The target is a PadR family transcriptional regulator from Chloroflexota. Its site spans a helical surface and a neighbouring pair of strands with their connecting loop, and the binder is a nanobody of 113 residues. All structures, and all judgements of whether binding rises, falls or holds, are computed rather than measured.

Target sequence: MDIVILGLLMVQDLTVYQLNQAFKSGMALIYSASYGSILSAIKKLLALNEITFIELVENGRNKKIYHITEAGRAHFYQWMHADIDGNKLETMALCKVFFLGLIESDDDKKNILENIISSIIRMEESLNQLSQYLSHLQLTNEEKKLHGYQFKTLDYGIRSHGLAREWAQQLLDEL

Starting nanobody: EVQLVESGGGVVQPGGSLRLSCVASRIDVKKRLMAWYRQTPGNQRDWLATINFLGFPDYADSVKGRFTVSRDNAKNTVYLQMNSLRPEDTALYYCRDEDFDYWGQGTLVTVSS

Computed backbone of the complex, before any changes:
Amino acid sequence: MDIVILGLLMVQDLTVYQLNQAFKSGMALIYSASYGSILSAIKKLLALNEITFIELVENGRNKKIYHITEAGRAHFYQWMHADIDGNKLETMALCKVFFLGLIESDDDKKNILENIISSIIRMEESLNQLSQYLSHLQLTNEEKKLHGYQFKTLDYGIRSHGLAREWAQQLLDEL
Amino acid sequence: EVQLVESGGGVVQPGGSLRLSCVASRIDVKKRLMAWYRQTPGNQRDWLATINFLGFPDYADSVKGRFTVSRDNAKNTVYLQMNSLRPEDTALYYCRDEDFDYWGQGTLVTVSS
């Protein structure tokens, strides 16, 4: 959550309302956020000095306009180049690609995409190892009934990560 | 002073198309949440479409698939392309800055059967 707000503030200074609308209309297909979670993330980023704000009165409306600091920019760039841990891999990969246009260097874009691909490959290997382990279990007929559709969700996971890898490779090839 | 000036309204037959323009002064449309509304006599203004700072649009169900919001940042202008117009689309159409509640004076669209 915090890092997505930093990425949006890399684009321009924003109000909470504009942030909320970006999650509803731009990020909704990638990353879901409630208004409460946005406010909580803003509070945390303020405490870390990664964002600041000014108060602006215009046309009788008083609004806080948030601004990313140098510390916030450094955190965002560090995150863009970092490996994705196993948690929420697909979401974080999509978020990094969503913000890839903020990276000016093609070499940096290449390195970021290579790290995304490498992270996907590690997950595919893990899922394939789990699939192999489960395929060798000796299950009773009752256990097969219970787990049959659960194993189909693993198959979907393997296929979806394969698709994501191919998609990311295509982006890399287009540089 | 901030001004939003709508244009492009007129009389059109059902099934026709119109493109509305909203030219802004003293604000930068690329930095604002810009929207289109319409109003029929005796009713509240109805939200139709919004375009955010990232350029992503959002639409009311009543116009989705027929209307397209866009902007030209170099001309500081927001557009509403209206296709497959129906008599119920007859209204006064307004441009709005959602962030600071600026309104244009509106442009009239009449769809006569």

Numbering is sequential along each chain and follows no antibody scheme. In the binder's CDR2, Phe53 lies against target Leu8, Val11, Gln12, Leu14 and Ala22, while Leu54 and Phe56 both meet target Phe98. In CDR1, the backbone of Lys31 hydrogen-bonds to target Gln12 and Gln18, Arg32 forms a salt bridge with target Glu58, and Leu33 rests on target Tyr17 and Gln21. CDR3, from Asp99 to Tyr102, mainly covers the strands and their loop. Each trial mutates the running best, initially this nanobody.

Trial 1 puts aspartate in place of Asn52 and isoleucine in place of Phe53. After these mutations, predicted affinity is far lower. Asn52 only grazes the target, whereas Phe53 covers a largely hydrophobic patch. The variant cannot be placed reliably, so its contacts are unknown. Losing the ring and adding a charge beside it are both plausible costs.

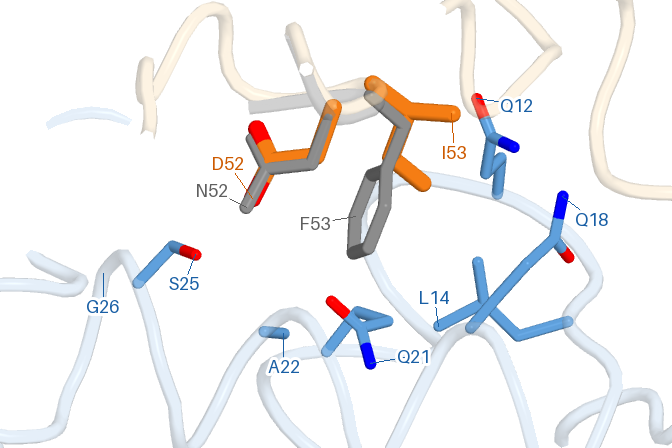
Asp52 and Ile53 are laid onto the earlier pose near target Gln12, Leu14, Ala22 and Ser25, with old side chains gray, new ones orange and target residues blue. In every panel, a dashed line is a polar contact in that particular model; the text counts only contacts that most of the models share.

Trial 2 puts phenylalanine in place of Leu33 and threonine in place of Phe100. Once both are introduced, the nanobody is predicted to bind much more loosely. Phe100 lies across target Leu56, Glu58, Arg61 and Lys63, a surface threonine is probably too small to cover, and a ring at 33 might crowd target Tyr17. No dependable pose emerges to test either idea.

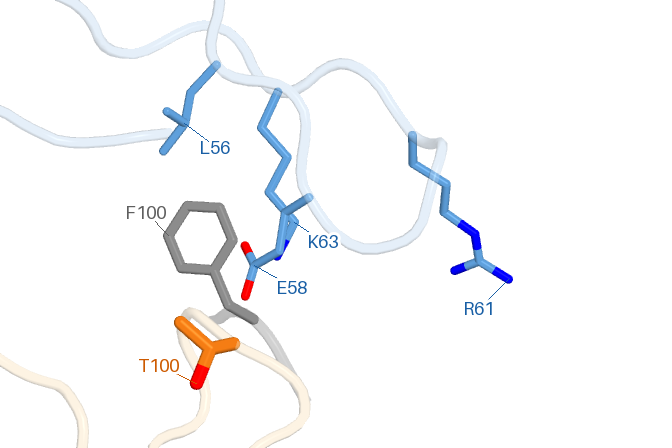
Threonine in place of Phe100 is shown with target Leu56, Glu58, Arg61 and Lys63.

Trial 3 enters valine in place of Asn52 and methionine in place of Leu54, and the computed effect is strongly unfavorable for binding. Leu54 sits against target Val11 and Phe98. Flexible methionine may fit there less well, and valine removes a polar group at 52, but the variant's position is too uncertain to tell.

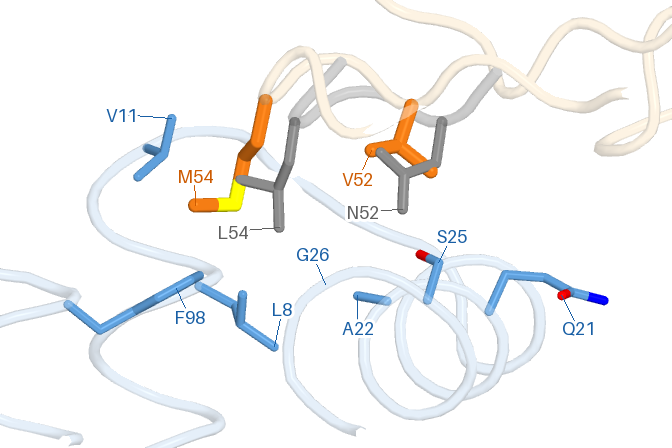
Val52 and Met54 are shown with target Leu8, Val11, Ser25 and Phe98.

Trial 4 puts asparagine in place of Lys31 and threonine in place of Asp99. The predicted outcome is a large loss of binding. Both original residues hydrogen-bond to target Gln18, Lys31 through its backbone. The new contacts are unresolved, though removing a negative charge near target Lys63 could contribute.

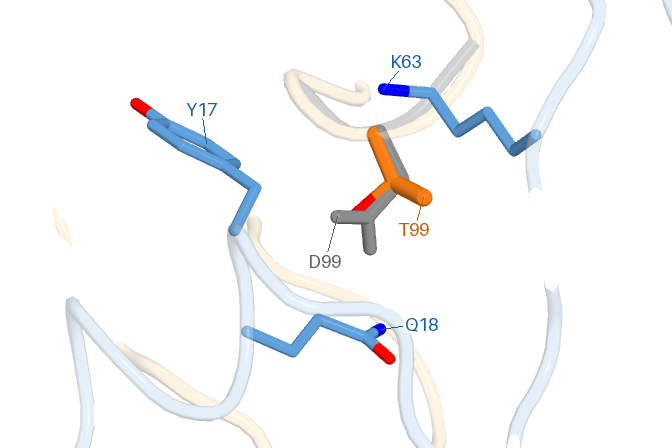
Threonine in place of Asp99 is overlaid on the earlier pose beside target Tyr17, Gln18 and Lys63.

Trial 5 puts glycine in place of Glu98 and tryptophan in place of Phe100. With these mutations, the modelled complex seems more tightly bound. Position 98 only brushes target Tyr17, before and after. Trp100 keeps the old ring's contacts and the backbone hydrogen bond to target Asn59, and also reaches target Ile65. The larger indole plausibly covers the strands better, although the glycine may contribute too. This variant becomes the running best.

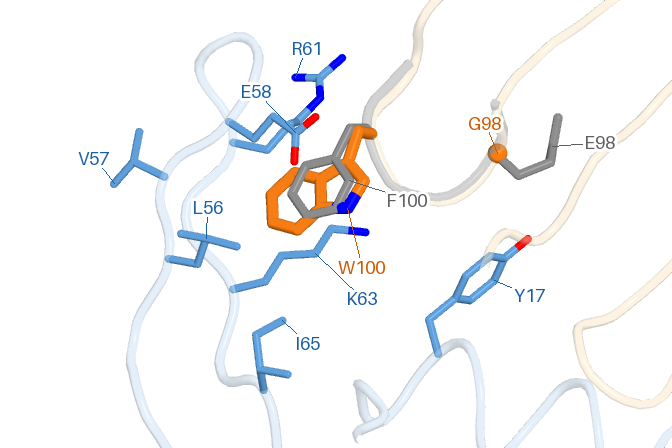
Gly98 and Trp100 are shown with target Tyr17, Leu56, Arg61, Lys63 and Ile65.

Trial 6 puts isoleucine in place of Phe56 and serine in place of Asp99. This variant's affinity is estimated to be far below that of the running best. Phe56 lies over target Ser25, Gly26 and Phe98, where glycine's lack of a side chain may suit a flat ring better than a branched chain. Serine also gives up the charge at 99. Neither new residue can be located with confidence.

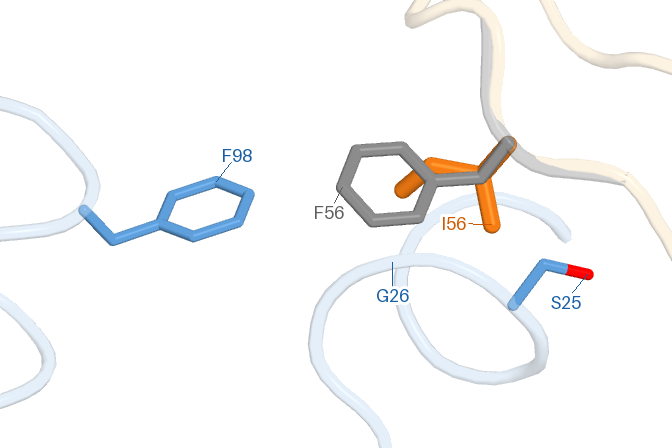
Isoleucine in place of Phe56 is overlaid on the earlier pose near target Ser25, Gly26 and Phe98.

Trial 7 puts leucine in place of both Phe53 and Trp100. After this pair, expected affinity is much lower. The two rings cover separate patches, around target Val11 and target Leu56, and without them no credible pose is found. Leucine is still hydrophobic, which suggests that size or flatness matters at one position or both.

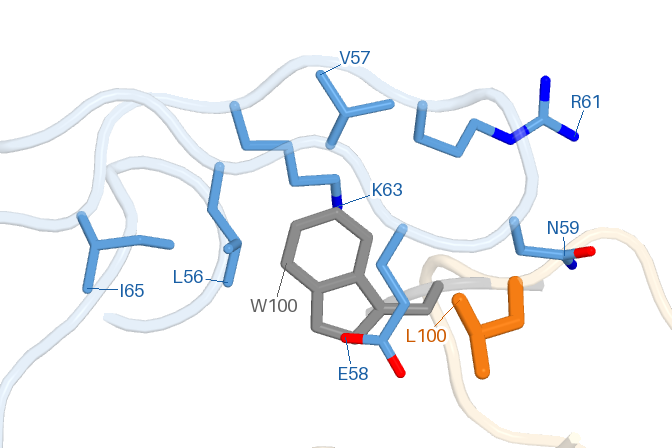
Leucine in place of Trp100 is overlaid on the earlier pose near target Leu56, Lys63 and Ile65.

Trial 8 puts phenylalanine in place of Lys31 and isoleucine in place of Phe56. Once they are in, the nanobody is expected to bind far more loosely. Lys31 leans on target Gln12, but where its replacement sits is uncertain. Ile56 is shared with trial 6, which casts suspicion on losing the ring beside target Phe98 without isolating it.

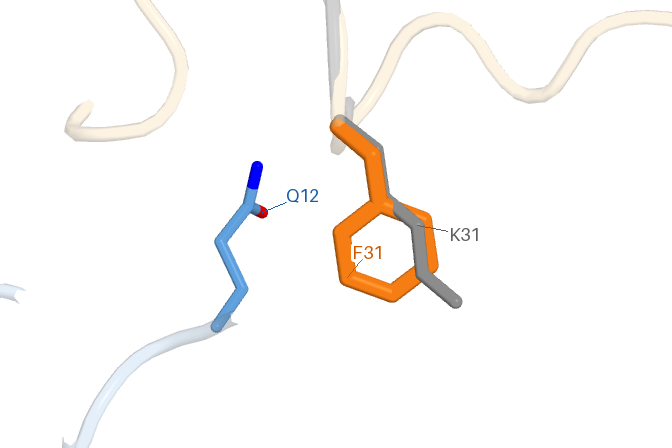
Phenylalanine in place of Lys31 is overlaid on the earlier pose beside target Gln12.

Trial 9 enters glutamine in place of Lys31 and histidine in place of Phe56, with a predicted effect that is highly unfavorable. The model settles on no clear arrangement. Glutamine could in principle keep the backbone hydrogen bonds at 31, whereas histidine's smaller, more polar ring may be a poor partner for target Phe98.

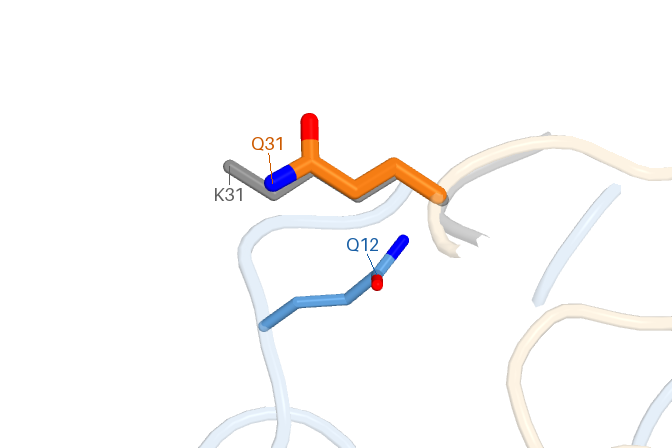
Glutamine in place of Lys31 is overlaid on the earlier pose beside target Gln12.

Trial 10 puts tyrosine in place of Phe53 and leucine in place of Phe56. The computed outcome is a steep loss of binding. Tyrosine would bring a hydroxyl to the mostly nonpolar patch around target Leu14, and leucine removes the ring over target Gly26. Either could be costly, and there is no trustworthy pose to separate them.

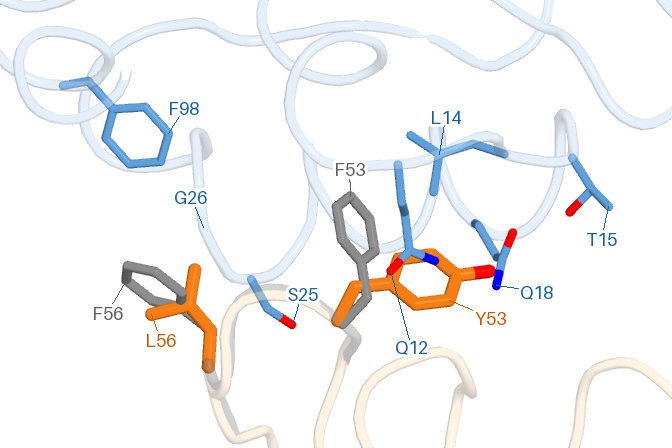
Tyr53 and Leu56 are overlaid on the earlier pose near target Gln12, Leu14, Gly26 and Phe98.

Trial 11 puts threonine in place of Asp28 and aspartate in place of Gly98. With this pair, the complex is predicted to be more tightly bound. Position 28, in CDR1, has no lasting target contact in either form. Asp98 rests against target Tyr17 and hydrogen-bonds to it, where glycine hardly reaches, and a carboxylate is a natural acceptor for a tyrosine hydroxyl. Elsewhere, binder Asn52 gains a hydrogen bond to target Ser25, binder Phe53 regains its starting contact with target Leu8, and binder Asp99 leaves target Gln18 to hydrogen-bond with target Thr15. The gain may reflect this whole adjustment, and both mutations pass into the running best.

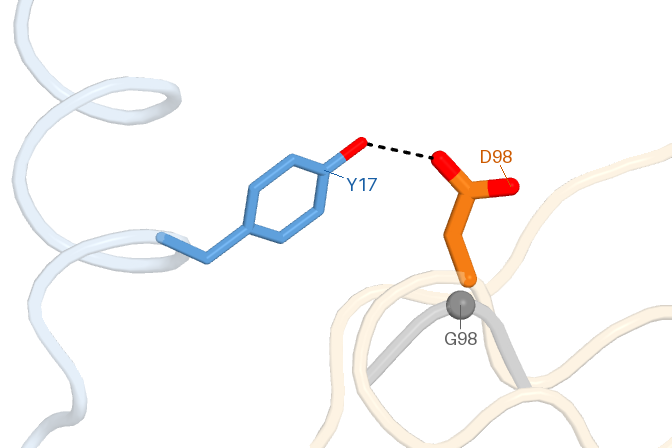
Aspartate in place of Gly98 is shown with target Tyr17.

Trial 12 puts arginine in place of Phe53 and threonine in place of Asp101. The variant's estimated affinity is far lower than that of the running best. Arginine would carry a charge into the hydrophobic patch, and threonine cannot keep Asp101's salt bridge with target Arg61. Both explanations are inferences, as the binder has no reliable placement.

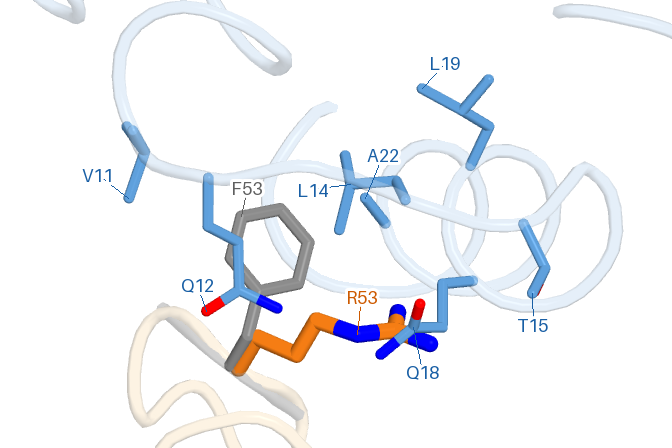
Arginine in place of Phe53 is overlaid on the earlier pose near target Val11, Leu14, Leu19 and Ala22.

Trial 13 puts lysine in place of Asn52 and glutamate in place of Asp99. After these mutations, computed affinity is far lower. Lys52 touches target Ser25 but loses the hydrogen bond. Glu99 keeps aspartate's hydrogen bond to target Thr15 and salt bridge with target Lys63, but not the backbone hydrogen bond to that lysine. Binder Phe53, Leu54 and Phe56 also lose target Leu8, Val11 and Gly26 respectively, suggesting that one or both longer side chains unseat CDR2.

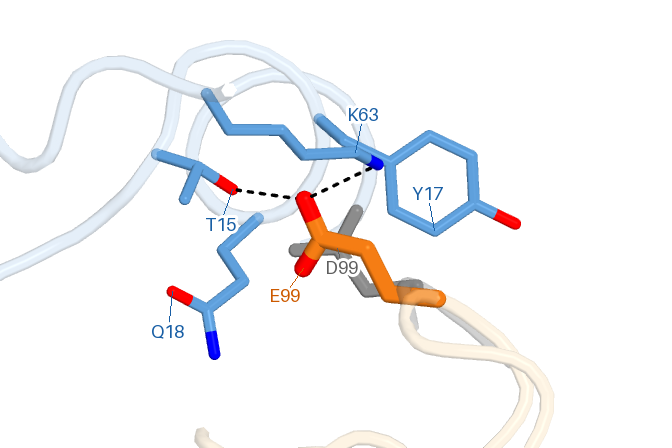
Glutamate in place of Asp99 is shown with target Thr15, Tyr17, Gln18 and Lys63.

Trial 14 puts leucine in place of Ile27 and valine in place of Asp98. Once both are made, the nanobody is predicted to bind more loosely. Leu27 loses a marginal contact with target Glu58. Val98 still lies against target Tyr17 but cannot hydrogen-bond to it, and binder Arg96 comes close to the like-charged target Arg61. These costs seem to outweigh a new backbone hydrogen bond between binder Asp99 and target Arg61.

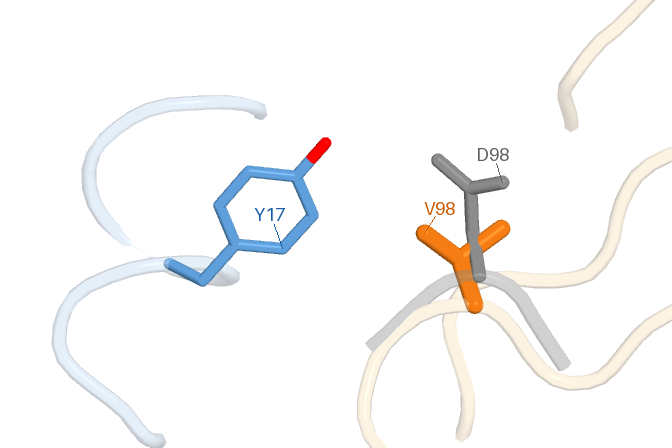
Valine in place of Asp98 is shown with target Tyr17.

Trial 15 enters arginine in place of Leu33 and leucine in place of Phe53, and the modelled effect is strongly unfavorable. A long, charged side chain may fit poorly where Leu33 meets target Tyr17 and Gln21, and position 53 again loses its ring. The new contacts cannot be established.

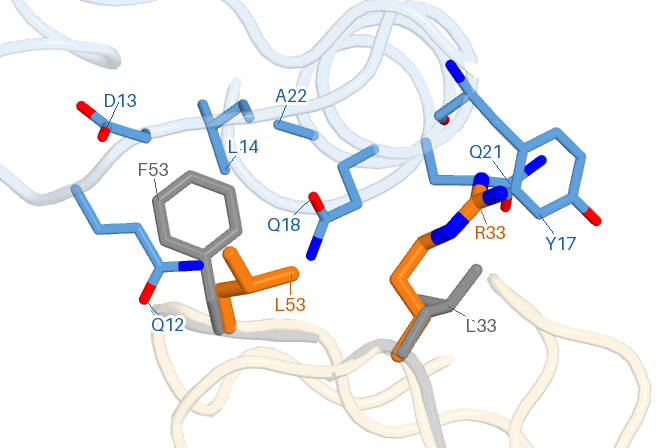
Arg33 and Leu53 are overlaid on the earlier pose near target Leu14, Tyr17, Gln21 and Ala22.

Trial 16 puts tyrosine in place of Lys31 and leucine in place of Gly55. The predicted outcome is no real change in binding. Tyr31 keeps the backbone hydrogen bonds to target Gln12 and Gln18 and still leans on the former, while position 55 makes no persistent contact either way. Reliance on the backbone probably explains the tolerance at 31, and hints that the partner mutations drive the losses in trials 4, 8 and 9. The running best is unchanged.

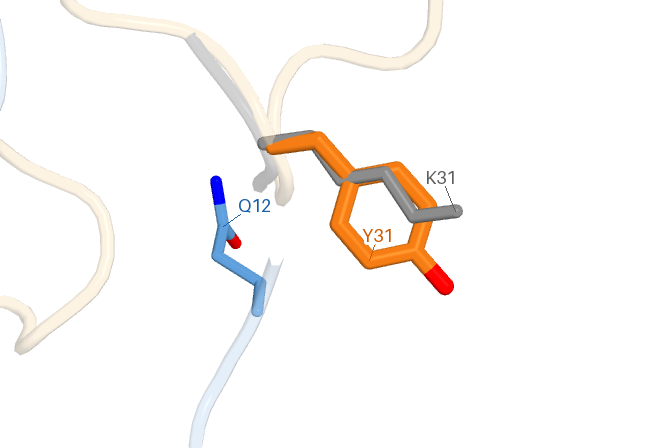
Tyrosine in place of Lys31 is shown with target Gln12.

Trial 17 puts tyrosine in place of Phe56 and leucine in place of Asp99. With both, the modelled complex seems far more loosely bound. Leucine's side chain can supply neither the hydrogen bond to target Thr15 nor the salt bridge with target Lys63. No convincing pose results, so whether position 56 could accept a hydroxyl remains open.

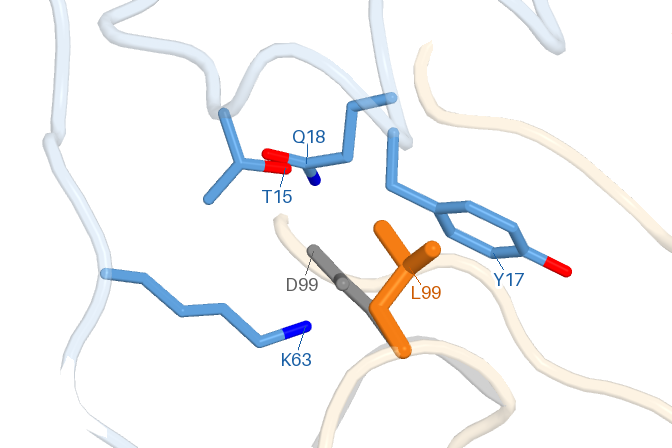
Leucine in place of Asp99 is overlaid on the earlier pose near target Thr15, Tyr17 and Lys63.

The best design overall comes from trial 11, carrying threonine in place of Asp28, aspartate in place of Glu98 and tryptophan in place of Phe100. It is predicted to bind far better than the start, with moderate confidence in its interface.

Final nanobody: EVQLVESGGGVVQPGGSLRLSCVASRITVKKRLMAWYRQTPGNQRDWLATINFLGFPDYADSVKGRFTVSRDNAKNTVYLQMNSLRPEDTALYYCRDDDWDYWGQGTLVTVSS

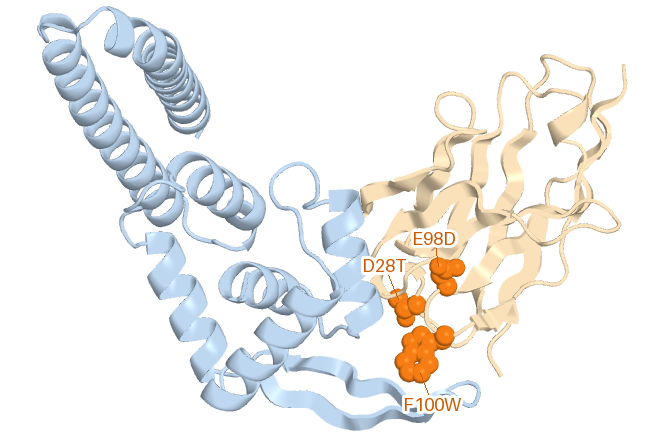
The final complex is shown with the target pale blue, the binder pale orange and the side chains that differ from the start as orange spheres.

The predictions favor a binder that covers both parts of this site with aromatic rings. On the helices, that means binder Phe53 and Phe56, supported by Leu33 and Leu54. On the strands, it means a broad ring at 100, where tryptophan reaches target Ile65. Short polar side chains complete the fit: Asn52 for target Ser25, Asp98 for target Tyr17, Asp99 for target Thr15 and Lys63, and Asp101 for target Arg61. Binder Arg32 and Tyr102 engage target Glu58 but are untested, while positions 31 and 55 appear able to take more bulk.

Because the mutations come in pairs, preferences at single positions remain inferences. The predictions argue against shrinking the rings or making them polar, putting charge at binder positions 33 or 53, removing the CDR3 carboxylates, and lengthening the side chains at 52 and 99 together.